This site on the regulator of nucleoside diphosphate kinase from Magnetospirillum poses a problem of mixed chemistry. A helical stretch exposes leucine, alanine and tryptophan among charged side chains, with proline and tyrosine in a loop alongside. A binder has to cover nonpolar surface while accommodating the charges around it.

The target sequence is: MRSDASLPPIIVSREDAERLWALCGLLWETVPKIAAFLEEELDRADTVACADLAADIVRMGSSVRFRDEATGIPAQATLVYPGQEDADRHLVSVLSPVGAALLGLRPGQSINFKLANGRMRRLTVLAVKNPPENGRVFRAA

The starting minibinder, 65 residues long, is: QIFKSGDDVLKALVKAKTGKEYKAVMKDAGKSFFAEDMKTMSEEELVKKMAEFSDKYMDKAKKLQ

This is the structural model for those sequences.
């Protein structure tokens, strides 16, 4: 049980939820900690049609500006599926601790999460820019 | 379940209705096609290969649904 169990469920599109569930299944044996975290978030998430997802909710392909509360320093990440990461372009895998924590949040929301080394991190979303609705623009080129 | 080919995975994905059904199909696909890779590949490379597999078959399944 999370220490911050009072946090509201995140909101995700149905297509993203299905794809994240599929990925969770594939990774179950190989990366069980991340798979279990994604399952927990998906189990409590509100799943909506892509057209009904509010423009400011972090989804796959979102460009997110956030603050690491430990340092107070703003950072940026664009959420991508694994294999598409690029540190120079701030492309962050949804399977990373940061990427998983950002998914489904809105500006002003914060979340705690634990790094693999046991340190607790907290981040606060400052701004979200989402991709066009004309399809999955964050797919592999 | 043991899948013998990607076509069998695709057929199962087309029938899935819920996120947990997609998870169950892909858990079986992981066992069927990546058991040897789990022993020989780094975690980073395996995750990348599995993500590419997932993207390919989810795209195919969505086109058929």
């Amino acid at each position: 049980m999370r220490s911050d169990a009072s946090l509201p469920p995140i909101i995700v599109s149905r297509e993203d939820a299905e794809r994240l569930w599929a990925l969770c299944g594939l990774l179950w044996e190989t990366v069980p900690k991340i798979a279990a975290f994604l399952e927990e978030e998906l189990d409590r998430a509100d799943t909506v049609a892509c057209a009904d997802l509010a423009a400011d909710i972090v989804r796959m392909g979102s460009s997110v500006r956030f603050r690491d509360e430990a340092t107070g320093i703003p950072a940026q990440a664009t959420l991508v599926y694994p294999g598409q990461e690029d540190a120079d372009r701030h492309l962050v895998s949804v399977l990373s601790p940061v990427g998983a924590a950002l998914l489904g949040l809105r500006p002003g929301q914060s979340i705690n999460f634990k790094l693999a080394n046991g340190r607790m991190r907290r981040l606060t979303v400052l701004a979200v820019k989402n991709p066009p609705e004309n399809g999955r623009v964050f797919r592999a080129a | 379940q043991i899948f013998k080919s990607g076509d069998d995975v695709l057929k199962a994905l087309v029938k899935a209705k819920t996120g947990k059904e997609y998870k169950a199909v892909m858990k079986d696909a992981g066992k069927s096609f990546f058991a040897e890779d789990m022993k020989t590949m780094s975690e980073e490379e395996l995750v990348k290969k599995m993500a590419e597999f997932s993207d390919k078959y989810m795209d195919k399944a969505k086109k058929l649904q």

All structures and binding outcomes here are predictions, with no affinity measurements behind them. The binder meets the target through its second and third helices. Each variant is built on the current lead, initially the starting design, and compared with it.

We begin with Y22F, A51D and F53H, at positions touching the target's Glu18 and Ala22, Pro82, and Leu26, respectively. Together they are a large setback for predicted binding, and no reliable complex emerges. Polar groups may suit the proline and leucine poorly, though no single mutation can be blamed.

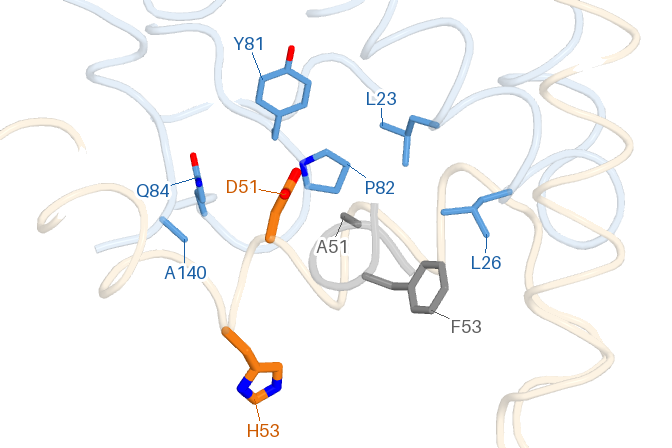
A51D and F53H overlaid on the earlier pose near target Leu26 and Pro82, with old side chains gray, new ones orange and target residues blue. These views use one predicted model apiece and draw its polar contacts as dashes; only those that persist from model to model count as bonds in the text.

Next come D8E, M38A and D55E. Asp8, in the first helix, has no steady contact, Met38 touches the target's Glu29 and Thr30, and Asp55 pairs with its Arg19. After these mutations, predicted affinity is higher, and the variant becomes the current lead. Ala38 keeps only Thr30, while Glu55 forms salt bridges with target Arg19 and Arg139 and rests against Tyr81. Glutamate's longer reach may contribute, but its effect is not isolated.

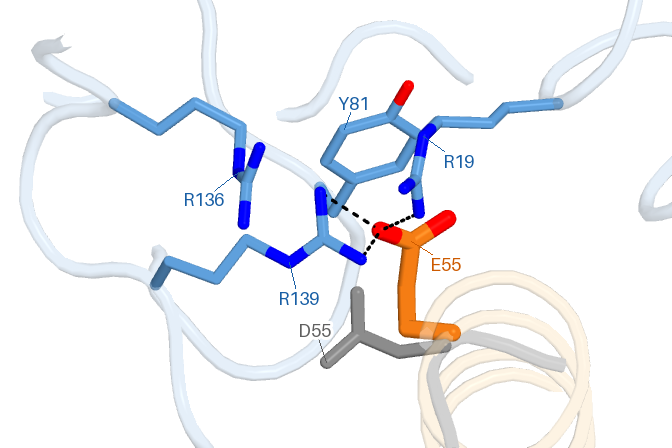
D55E with target Arg19, Tyr81 and Arg139.

E43D shortens a third-helix glutamate that lies against the target's Val31. The model flags a possible large loss of affinity and cannot place the binder with confidence. Since the charge is unchanged, length or helix stability may matter, aspartate being the poorer helix former.

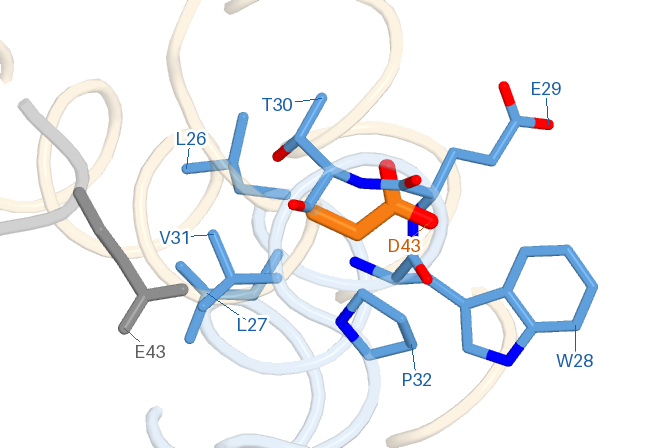
E43D overlaid on the earlier pose near target Thr30 and Val31.

Now consider Y22L, M26Q and E43N. Tyr22 covers the target's Glu18 and Ala22, Met26 its Ala22, Gly25 and Leu26, and Glu43 its Val31. Introduced together, they set predicted binding back sharply. Asn43 retains its contact, but Leu22 has no steady partner, Gln26 loses the leucine, and the binder's Lys20 leaves target Trp21 and Asp43. The second helix seems to lose some of its seating.

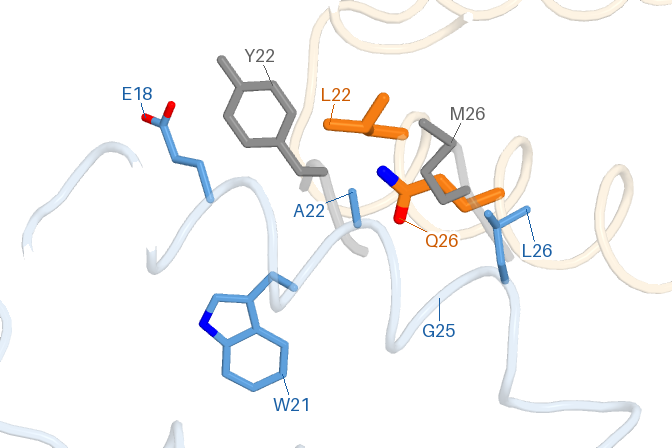
M26Q and Y22L with target Glu18, Ala22, Gly25 and Leu26.

F53Y and M58V alter third-helix residues that contact the target's Leu26 and its Glu18, Arg19 and Ala22, respectively. Computed affinity is much lower, with no dependable binding arrangement. The added hydroxyl or valine's short, branched side chain could be responsible.

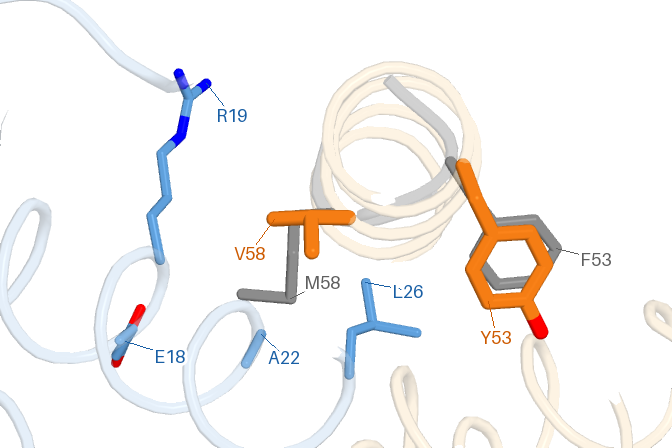
M58V and F53Y with target Glu18, Arg19, Ala22 and Leu26.

In F34M and S54M, the outgoing phenylalanine rests on the target's Leu26, while the serine only grazes Arg19, Ala22, Leu23 and Leu26. The prediction flags a possible affinity gain, and this variant becomes the current lead. Met34 hardly reaches Leu26, but Met54 settles against target Arg19, Ala22 and Tyr81, and the binder's Lys48 gains Pro82. Methionine plausibly fills space that serine left empty, although the mutations are only tested together.

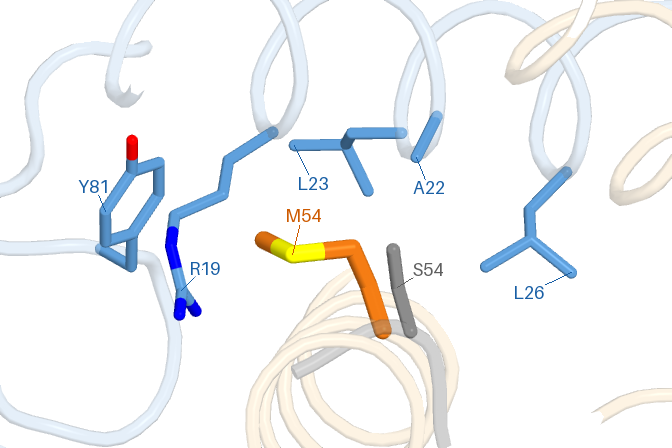
S54M with target Arg19, Ala22, Leu23 and Tyr81.

M50W enlarges a residue lying on the target's Leu26 and Leu27. It is a predicted setback for binding. Trp50 keeps both contacts and hydrogen-bonds to the Leu26 backbone, but the binder's Lys23 and Lys48 lose target Gly25 and Pro82. The rigid ring may shift the binder at a cost the new bond cannot repay.

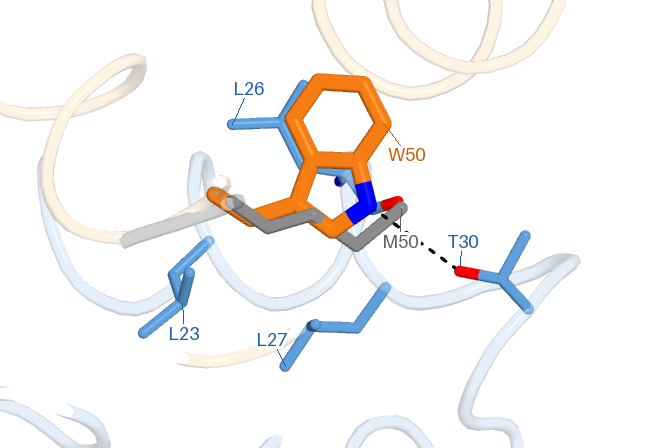
M50W with target Leu26, Leu27 and Thr30.

E55L replaces a glutamate that, in the current lead, pairs with the target's Arg19 and touches Tyr81. After this mutation, modelled affinity is higher, so it is carried forward. The salt bridge disappears, Leu55 keeps Tyr81, and the binder's Met54 now packs against target Leu23. Leucine probably covers the aromatic ring without the cost of stripping water from a carboxylate.

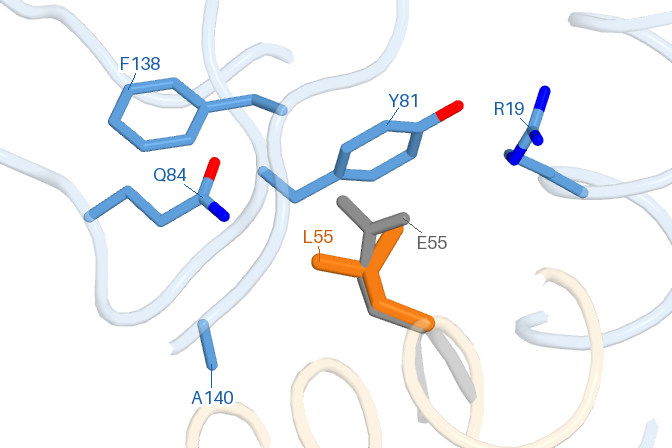
E55L with target Arg19 and Tyr81.

Take K20M, F53Y and L55Y together. Lys20 touches the target's Trp21 and pairs with Asp43, Phe53 meets its Leu26, and Leu55 its Tyr81. The model flags a possible steep fall in affinity. The nonpolar contacts survive and Tyr55 adds target Gln84, but the Asp43 salt bridge is gone. That loss may matter, as may either tyrosine.

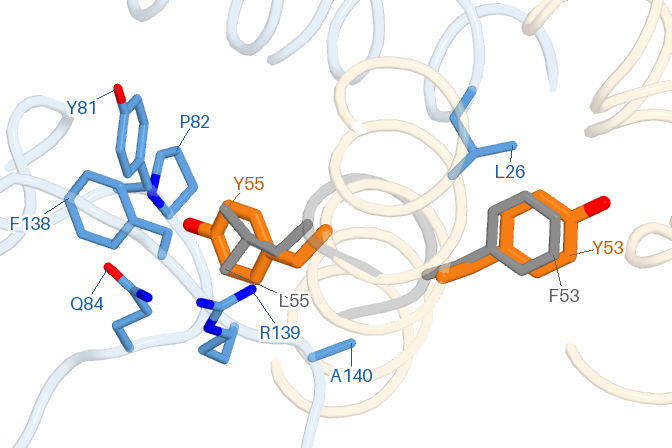
L55Y and F53Y with target Leu26, Tyr81 and Gln84.

K27A and D59E change a lysine lying on the target's Gly25 and Trp28 and an aspartate paired with its Arg19 and Arg139. Introduced into this binder, they are roughly neutral for predicted binding. Ala27 retains only Gly25, and Glu59 trades both salt bridges for contact with target Val137. The lost interactions may be worth little, or the changes may offset each other. The current lead stays.

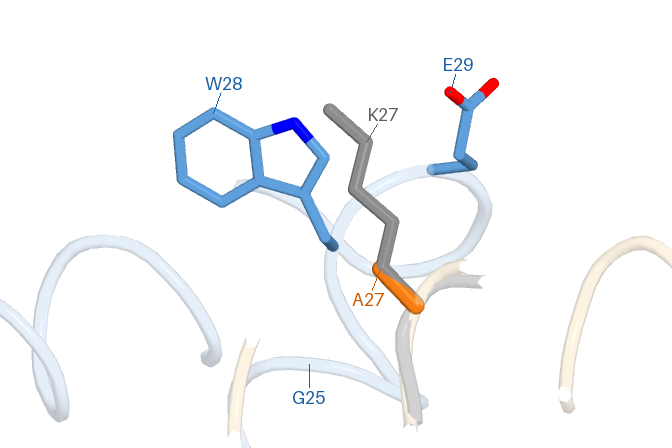
K27A with target Gly25 and Trp28.

K23E and A51E introduce two acids. Lys23 spans the target's Trp21, Cys24, Gly25 and Trp28 and pairs with Glu39, while Ala51 meets its Pro82. Afterward, expected affinity is far lower. Glu23 loses Gly25 and Trp28 and sits near the like-charged Glu39, and Glu51 lies against target Tyr81 and Pro82. Repulsion is a likely cause, perhaps compounded by charge against nonpolar surface.

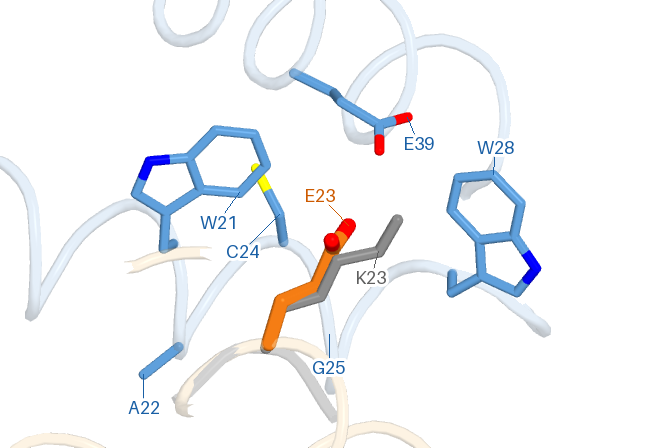
K23E with target Trp21, Trp28 and Glu39.

We turn to K31R, A38V and E52D. Lys31 pairs with the target's Glu29, Ala38 touches its Thr30, and Glu52 has no steady partner. The prediction flags possibly no real change in affinity, and the current lead is kept. Arg31 and Val38 preserve the old contacts. Asp52 reaches target Ala140 and Ala141, hydrogen-bonding to the latter's backbone, but a probably mobile chain end may offer little reward.

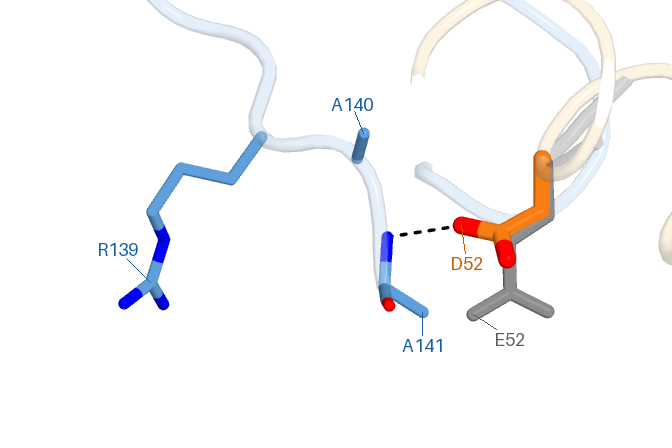
E52D with target Ala140 and Ala141.

F53N changes only the ring that rests on the target's Leu26. It is a setback for modelled binding. Asn53 makes no steady contact, and despite some repacking, the binder's Met26, Ala38 and Val47 each lose a partner. A small polar amide apparently cannot replace this nonpolar cover.

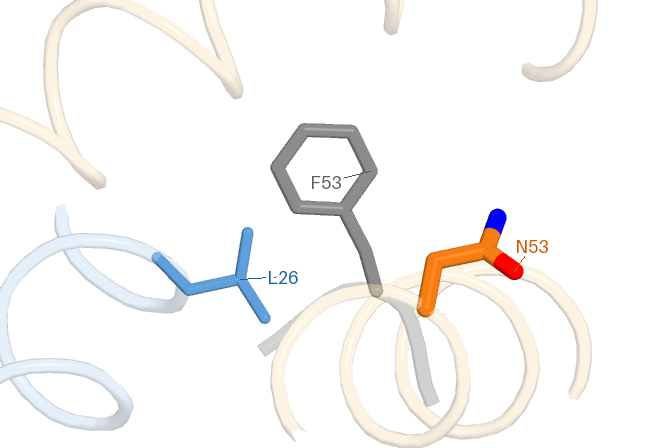
F53N with target Leu26.

M50A trims the methionine over the target's Leu26 and Leu27. After it, predicted affinity is about the same, and the current lead remains. Ala50 still touches both leucines, with some contacts shifting elsewhere. Set beside M50W, this suggests that the position tolerates shrinking better than added bulk.

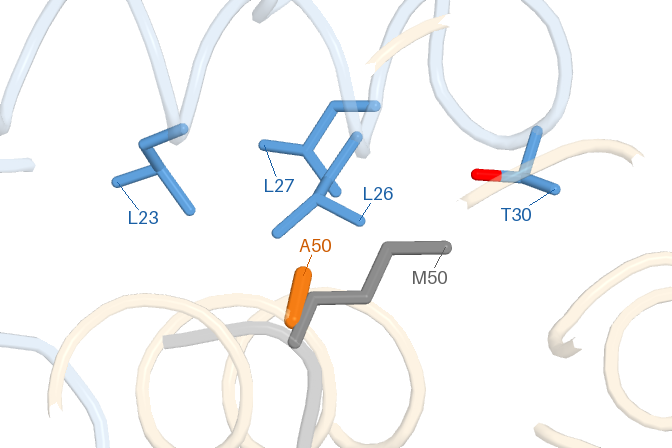
M50A with target Leu26 and Leu27.

A29S and A51L replace an alanine that just brushes the target's Leu26 and another that packs against its Pro82. The model flags a possible severe affinity loss and finds no convincing complex. Leucine may crowd the proline, or serine may weaken the second helix.

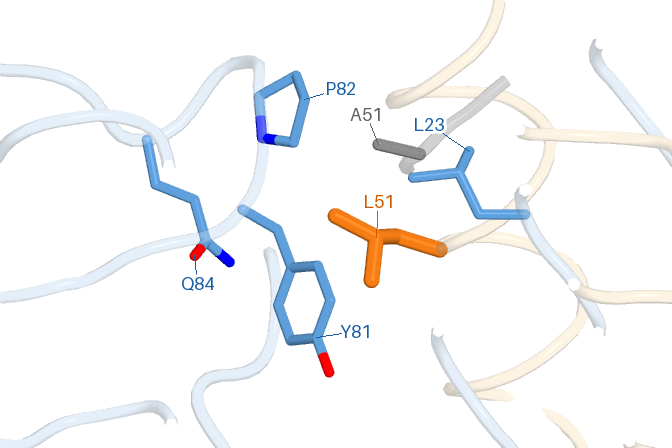
A51L overlaid on the earlier pose near target Tyr81 and Pro82.

K31E and L55Y alter the lysine paired with the target's Glu29 and the leucine on its Tyr81. Together they are a major setback for computed binding, leaving the binder's placement uncertain. Glu31 would face a like charge, though Tyr55, also present in an earlier losing variant, may share responsibility.

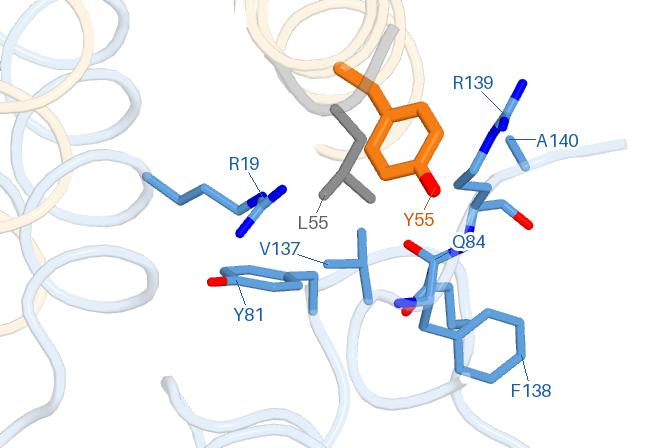
L55Y overlaid on the earlier pose near target Arg19, Tyr81 and Gln84.

M26Y and M50Y replace methionines that touch the target's Ala22, Gly25 and Leu26, and its Leu26 and Leu27, respectively. After these mutations, predicted affinity is lower. Tyr26 keeps its partners, but Tyr50 loses Leu27, the binder's Phe53 leaves Leu26, and its Asp59 approaches the like-charged target Glu15. Two added rings may crowd the leucine patch.

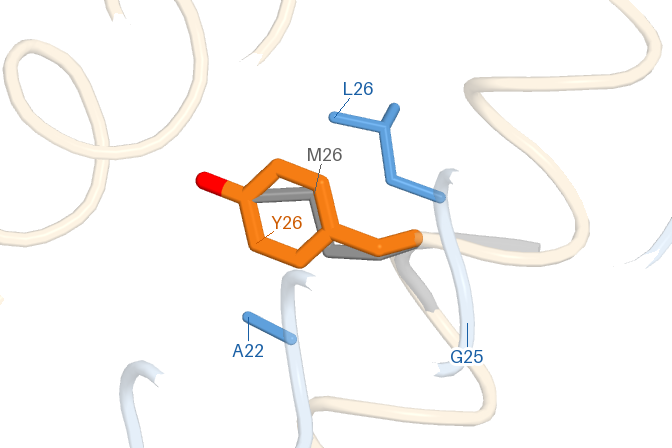
M26Y with target Ala22, Gly25 and Leu26.

The best design overall carries D8E, F34M, M38A, S54M and D55L, the last reached by way of glutamate. Its interface is modelled with confidence, and it is predicted to bind far better than the starting design.

Its sequence is: QIFKSGDEVLKALVKAKTGKEYKAVMKDAGKSFMAEDAKTMSEEELVKKMAEFMLKYMDKAKKLQ

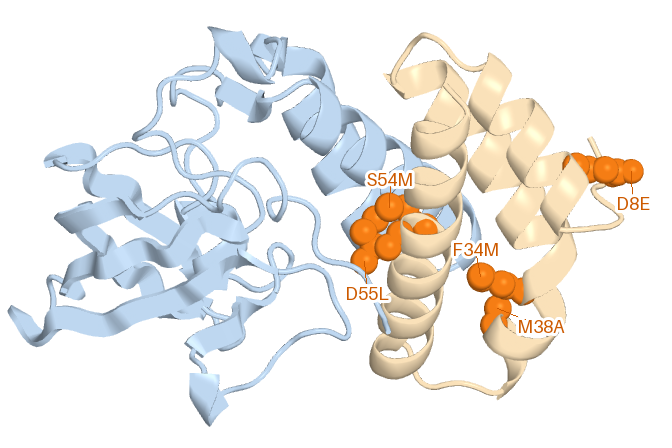
The final complex, with the target pale blue, the binder pale orange and side chains that differ from the start as orange spheres.

The predictions favor a nonpolar center without excess bulk. The binder's Met26, Val47, Phe53 and methionine or alanine at 50 cover the target's Leu26 and Leu27, while Met54 and Leu55 extend the packing to its Tyr81. Single mutations support leucine over glutamate at 55, phenylalanine over asparagine at 53, and glutamate over aspartate at 43, and argue against tryptophan at 50.

Evidence from combined mutations is less certain. It favors keeping the binder's Tyr22 and Met58 over target Glu18 and Ala22, a small Ala51 against Pro82, and positive charges at 20, 23 and 31 opposite target Asp43, Glu39 and Glu29. The predictions discourage acids facing those acids, and give reason for caution with tyrosine at binder positions 26, 50, 53 and 55.